Target, trafficking protein particle complex subunit 2-like protein: MAVCIAVIAKENYPLYIRSTPTESELKFHYMVHTSLDVVDEKISAMGKALVDQRELYLGLLYPTEDYKVYGYVTNSKVKFVMVVDSSNTALRDNEIRSMFRKLHNSYTDVMCNPFYNPGDRIQSRAFDTMVTSMMIQVC

Starting binder, a nanobody numbered sequentially along its chain: QVQLQESGGGLVQAGGSLRLSCVASGRPLSDLMNVWFRQAPGKERKFVAAIYLEDTYYAESVKGRFTISRDNAKNTVHLQMNSLKPEDTAVYYCHSDDLTSYDEYWGKGTQVTVSS

Predicted starting complex, target first:
Amino acid sequence: MAVCIAVIAKENYPLYIRSTPTESELKFHYMVHTSLDVVDEKISAMGKALVDQRELYLGLLYPTEDYKVYGYVTNSKVKFVMVVDSSNTALRDNEIRSMFRKLHNSYTDVMCNPFYNPGDRIQSRAFDTMVTSMMIQVC
Amino acid sequence: QVQLQESGGGLVQAGGSLRLSCVASGRPLSDLMNVWFRQAPGKERKFVAAIYLEDTYYAESVKGRFTISRDNAKNTVHLQMNSLKPEDTAVYYCHSDDLTSYDEYWGKGTQVTVSS
Repeated sequence: MAVCIAVIAKENYPLYIRSTPTESELKFHYMVHTSLDVVDEKISAMGKALVDQRELYLGLLYPTEDYKVYGYVTNSKVKFVMVVDSSNTALRDNEIRSMFRKLHNSYTDVMCNPFYNPGDRIQSRAFDTMVTSMMIQVC
Repeated sequence: QVQLQESGGGLVQAGGSLRLSCVASGRPLSDLMNVWFRQAPGKERKFVAAIYLEDTYYAESVKGRFTISRDNAKNTVHLQMNSLKPEDTAVYYCHSDDLTSYDEYWGKGTQVTVSS
């Protein structure tokens, strides 16, 4: 179960951010923002390998006591960030990868909409429904 | 309902400066992501700068020249534009977005023209 899912523009401002309905919503927004330095560092370290091998999954960006933050970057440099509760031992690396692939596919569907301008906020009910399914999963 | 009104556009020589303002009514801008976009004739609208949760973001083409800021007491977002170039000529739009809902708000735009 993801507790926060974000889509971040190449310029690092949010295009979409959703968290569980709790009083800690701003905390997750802050965690996503601070994770972007780690994303930029990993992208720099990958360099040409990211371009040539299409290695889009960045893995665990950093843990905290209560949460784990994972990252993923598209070829267009849009970033996906996912925050998972540290107590959720059922979500393994392969499940996180699968969740990011689903998120990427849904994002691609948003980009196929001719009325969507890249860089705009994501306002898609289909995308929102897919995000909801990742946040409501068992545990 | 939020209403946004831009001001501060005009004609300026290359190398000059302008300060755009976007005044909001209806909701505090501090609760929203505040964005400046620009659109040159015949081109797509482009991101310029944003401010959200006390962090600022800039397009690469304007980094070091433009500064976005927010005055919460006046419910106003500013874009300080220095070292202006003819390529900066565009209509500049103020945009505010409630990322927790589908509410978004647009100003009518203000023209910036940079002569060579």

The site took in the target's Glu11–Pro14 loop, the adjoining strand, a helix running through Glu25, His29, Tyr30 and His33, and a second loop carrying Asp120, Arg121 and Gln123. The nanobody began with CDR2 against the helix and CDR3 beside Arg121. All structures and binding effects here came from a prediction model and are presumably reasonable guesses, not measurements.

The first candidate, D97G in CDR3, was predicted to bind far worse than the starting design. Asp97 had formed a salt bridge with the target's Arg121, which glycine cannot do. The model no longer placed the nanobody reliably.

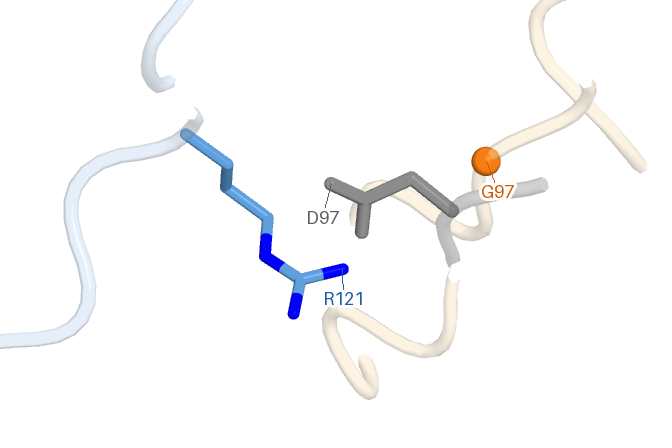
D97G beside the target's Arg121, with the old side chain gray, the new one orange and target residues blue. In every panel, a dashed line is a polar contact in that particular model; only those that persist from model to model count as bonds in the text.

Y52K+D97Q+D98Q also gave far worse predicted binding, with no dependable pose. The edits replaced a CDR2 ring that lay on the target's Pro14 and hydrogen-bonded to His29, and neutralized two CDR3 acids near Arg121. Their separate effects could not be told apart.

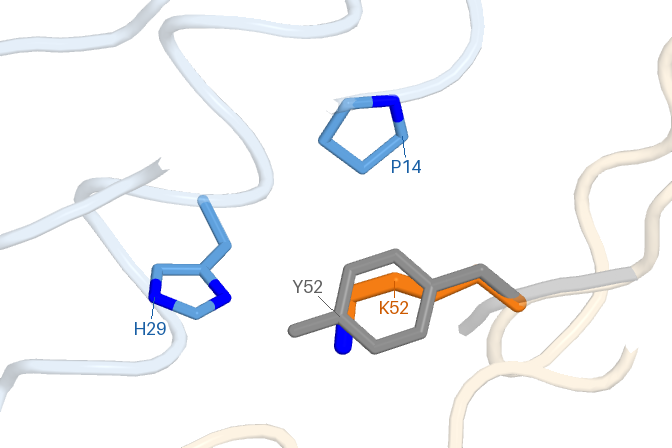
Y52K laid onto the earlier pose, with the target's Pro14 and His29.

D55F in CDR2 was predicted to bind better and became the current lead. Asp55 had touched only the target's His33, whereas phenylalanine rested on both Tyr30 and His33. An aromatic ring probably suited this ring-lined face of the helix better than a small acid did.

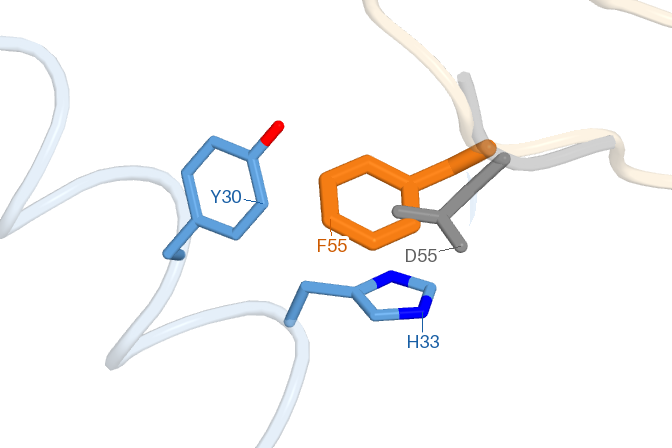
D55F with the target's Tyr30 and His33.

With L53K, also in CDR2, predicted binding was worse. Leu53 had lain against the target's Leu26 and Tyr30; lysine kept only Leu26, and the binder's Leu99 came away from Ile17. Placing a charge beside a hydrophobic patch may have been the cost.

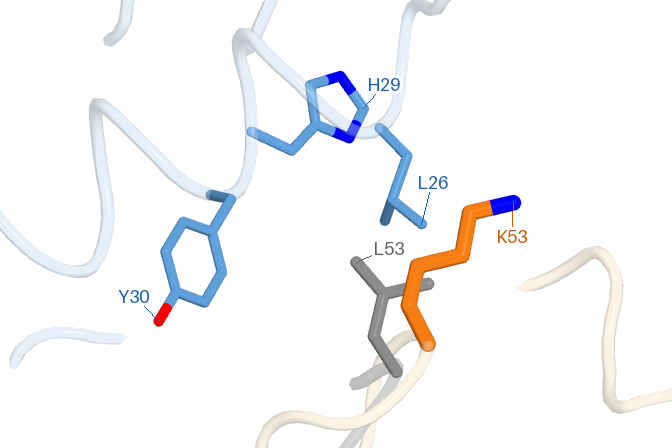
L53K with the target's Leu26, His29 and Tyr30.

M33W+E54L+E104H was predicted to bind far worse than the current lead. In CDR1, Met33 had sat on the target's Tyr13 and Pro14, while the bulkier tryptophan left Tyr13 and reached His29 and Arg121. Leu54 gave up the hydrogen bond Glu54 had made to Tyr30, and His104 gained one to Gln123. The binder's Tyr52 switched its hydrogen bond from His29 to Glu25, and Leu99 left Pro14. Crowding by tryptophan was plausible but was not tested alone.

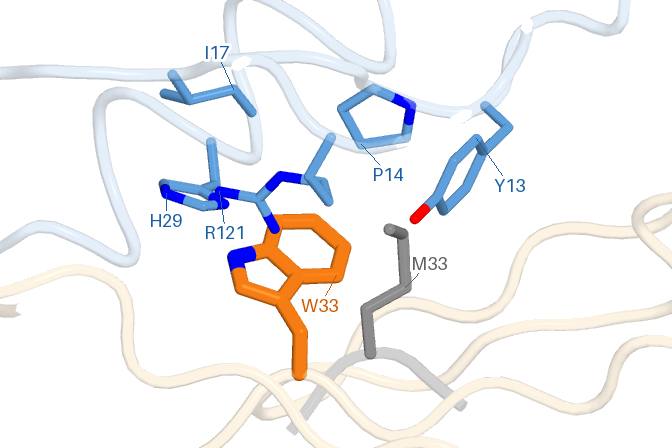
M33W with the target's Tyr13, Pro14, Ile17, His29 and Arg121.

S101M in CDR3 left predicted binding about the same and was not kept. Backbone hydrogen bonds from the binder's Ser101 and Leu99 to the target's Arg121 disappeared, while Glu104 gained a bond to Gln123. Methionine only grazed Arg121, so its longer side chain apparently found little to hold.

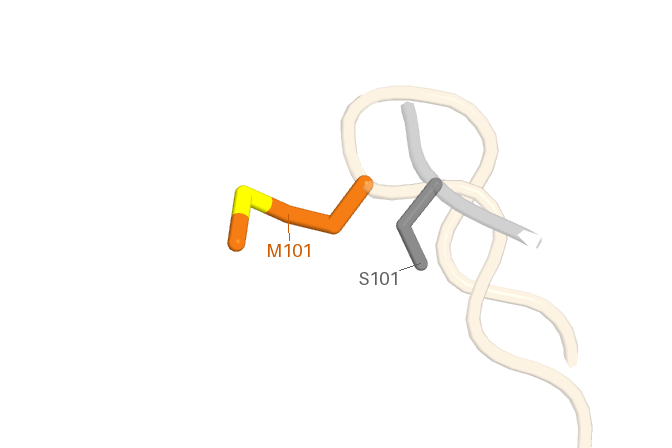
S101M, with no target residue close enough to be drawn.

D97G, now made with Phe55 in place, was predicted to bind better and became the current lead. The salt bridge to the target's Arg121 was lost, as was Leu99's backbone bond to it, but the binder's Met33 now lay against that arginine and Asp103 made a backbone bond to it. Perhaps Phe55 steadied the complex enough for CDR3 to profit from the room glycine left. The same edit had thus given opposite predictions in backgrounds one residue apart.

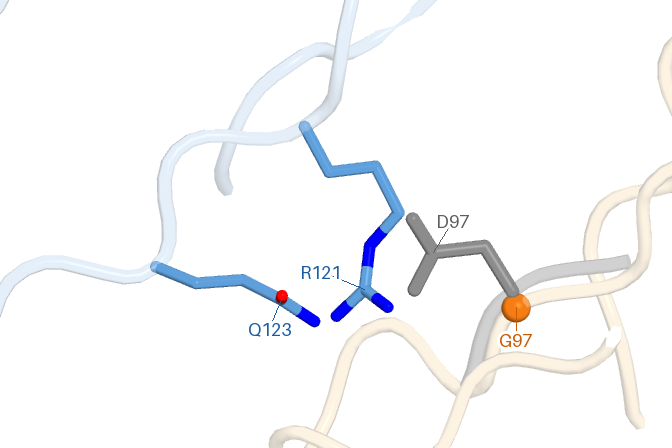
D97G with the target's Arg121 and Gln123.

For Y52P+Y57E+E104D, predicted binding was far worse and the docking uncertain. Both CDR2 tyrosines were removed: Tyr52 had hydrogen-bonded to the target's His29, and Tyr57 had covered Asn12, Tyr13 and Pro14 while bonding to His33. Glu104 had only brushed Arg121 and Gln123, making the lost rings the likelier cause.

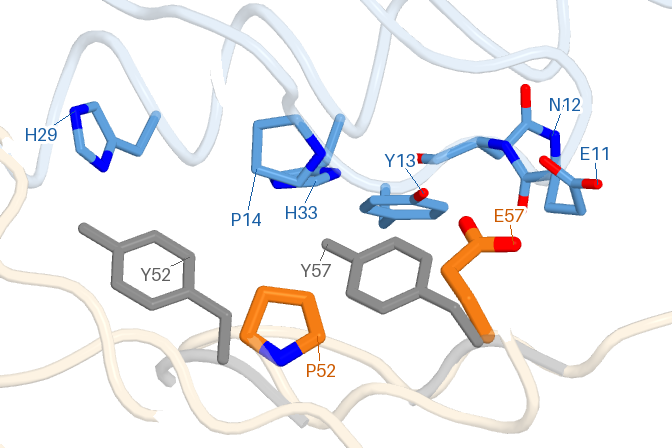
Y57E and Y52P laid onto the earlier pose, with the target's Glu11–Pro14, His29 and His33.

H95N, at the base of CDR3, was predicted to bind worse. Asparagine formed a hydrogen bond with the target's Arg121, which histidine had hardly reached. The contacts did not explain the decline.

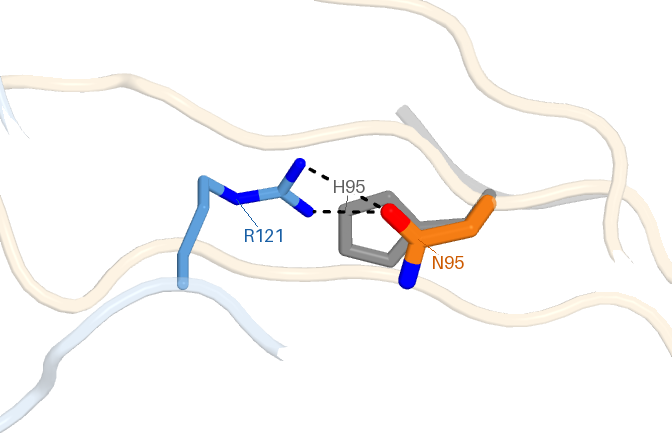
H95N beside the target's Arg121.

L53G+H95N+L99F improved predicted binding, and all three edits passed into the current lead. Leu99 had touched the target's Pro14, Ile17 and Arg121; phenylalanine added Leu15, Tyr16 and Glu25, spreading between strand and helix. Gly53 relinquished Leu26, and Asn95 again bonded to Arg121. The binder's Tyr52 settled on Pro14 and traded its His29 hydrogen bond for one to Glu25. The larger ring at 99 was an attractive explanation for the gain, but L99F was never tried alone.

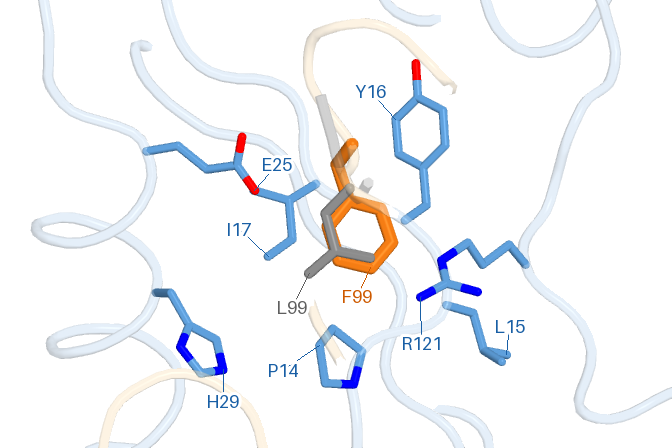
L99F with the target's Pro14–Ile17, Glu25, His29 and Arg121.

F55L was predicted to bind worse than the current lead. Leucine still met the target's Tyr30 and His33 and even added His29. However, the binder's Tyr52 lost its hold on Pro14 and Glu25, and Tyr57 lost a hydrogen bond to His29. The flat ring may have helped position its CDR2 neighbors in a way that a branched side chain could not.

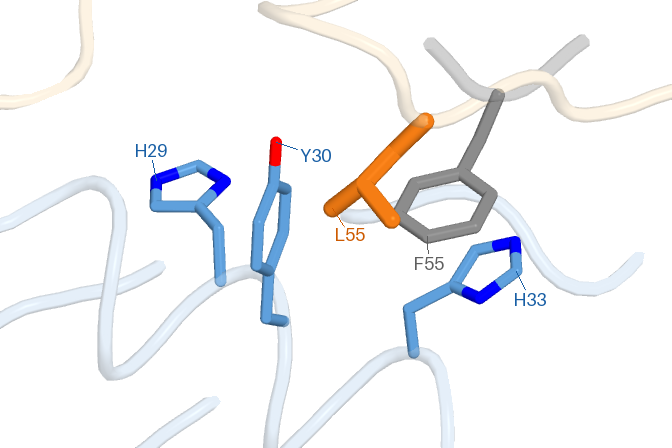
F55L with the target's His29, Tyr30 and His33.

Predicted binding became far worse with F99H. Of the broad target surface under Phe99, histidine retained only Ile17, and the binder's Tyr52 slipped off Pro14. A smaller, more polar ring seemed a poor fit for this spot.

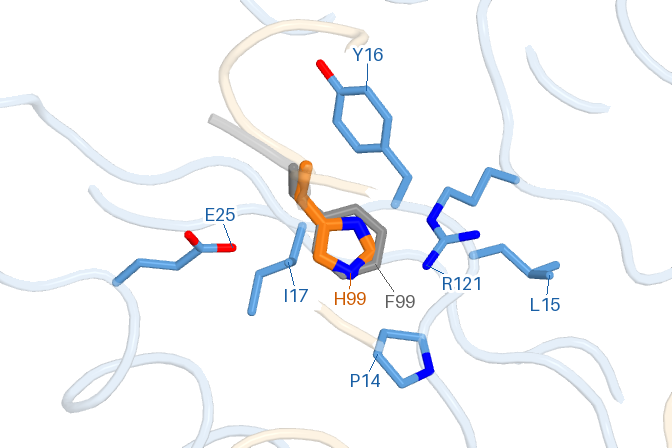
F99H with the target's Pro14–Ile17, Glu25 and Arg121.

Y57T was predicted to bind far worse, and the model found no trustworthy arrangement. Tyr57 had lain across the target's Asn12, Tyr13 and Pro14 while hydrogen-bonding to His29 and His33. Threonine offered a hydroxyl too, but was presumably too short to span loop and helix.

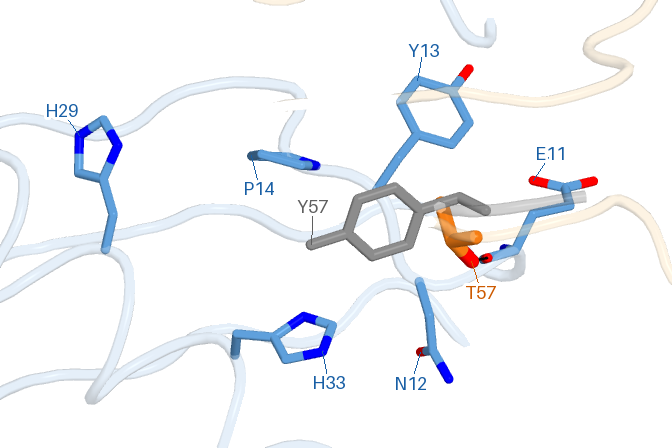
Y57T with the target's Glu11–Pro14, His29 and His33.

Y57M likewise made predicted binding far worse and left the pose unresolved. Methionine had more reach than threonine, but neither a ring to lay on the target's loop nor a hydroxyl for its histidines. Flexible hydrophobic bulk was apparently not enough.

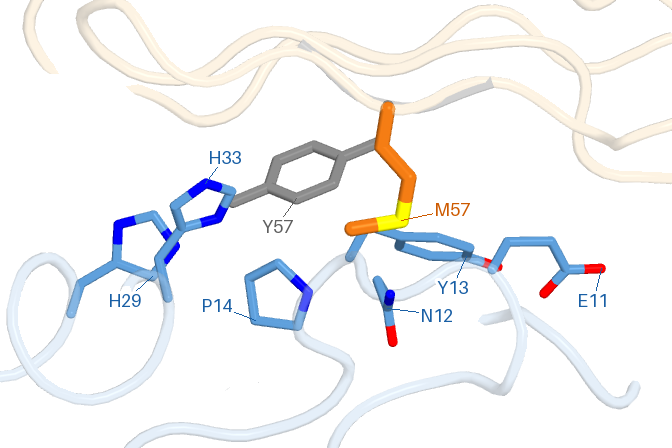
Y57M laid onto the earlier pose, with the target's Glu11–Pro14, His29 and His33.

Y52K+Y57W+T100R was also predicted to bind far worse. Trp57 still covered the target's Asn12–Pro14 and bonded to the Asn12 backbone, but lost both histidine hydrogen bonds. Of Tyr52's contacts with Pro14, Leu26, Glu25 and His29, lysine kept only the last. Arg100 formed a salt bridge with Glu25, which threonine had scarcely touched, while the binder's Phe99 lost contact with that glutamate. The new charge pair seemingly could not offset the losses, though no edit was isolated.

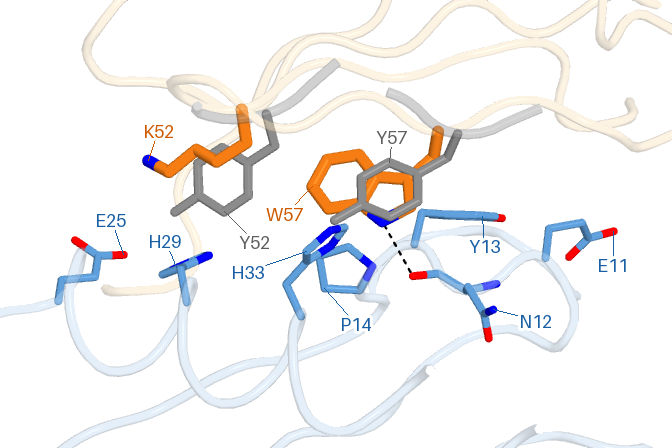
Y57W and Y52K with the target's Glu11–Pro14, Glu25, His29 and His33.

Y102R in CDR3 was predicted to bind better and became the current lead. Tyr102 had hydrogen-bonded to the target's Asp128; arginine lay against it, formed a salt bridge and added a backbone bond to Gln123. The binder's Glu104 also engaged Arg121 and Gln123, although Gly97 and Phe99 lost contacts with Arg121. The charge pairing probably outweighed repulsion from the target's nearby Arg18.

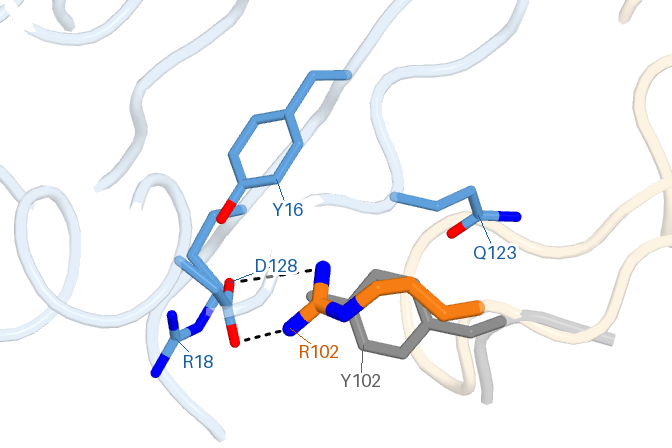
Y102R with the target's Tyr16, Arg18, Gln123 and Asp128.

The best design overall carried L53G+D55F+H95N+D97G+L99F+Y102R and was predicted to bind far better than the start, with a confidently modelled interface.

Final sequence: QVQLQESGGGLVQAGGSLRLSCVASGRPLSDLMNVWFRQAPGKERKFVAAIYGEFTYYAESVKGRFTISRDNAKNTVHLQMNSLKPEDTAVYYCNSGDFTSRDEYWGKGTQVTVSS

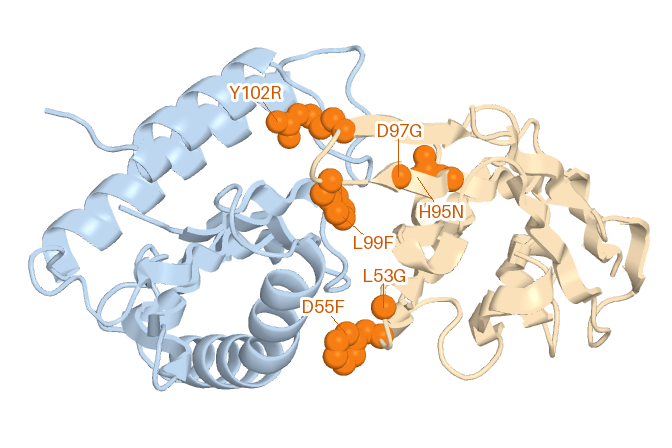
The final complex, with the target pale blue, the binder pale orange and side chains that differ from the start as orange spheres.

Overall, the predictions favored aromatic binder residues across the target's first loop, strand and helix. Position 55 preferred phenylalanine against Tyr30 and His33, position 57 tyrosine linking Asn12–Pro14 to the histidines, and position 99 phenylalanine over Pro14–Ile17. Tyr52 and Met33 also appeared worth keeping, though they were replaced only alongside other edits. On the charged side, arginine at 102 was favored opposite Asp128, and the final model paired the binder's Arg45 with Asp120 and Glu104 with Arg121.

The predictions argued against lysine at 53, leucine at 55, histidine at 99 and giving up Tyr57. Glycine at 97 helped only once Phe55 was present, and asparagine at 95 was unfavorable alone, so neither should be assumed to transfer to another background. A new hydrogen bond or salt bridge did not guarantee better predicted binding, particularly when aromatic contacts were lost with it.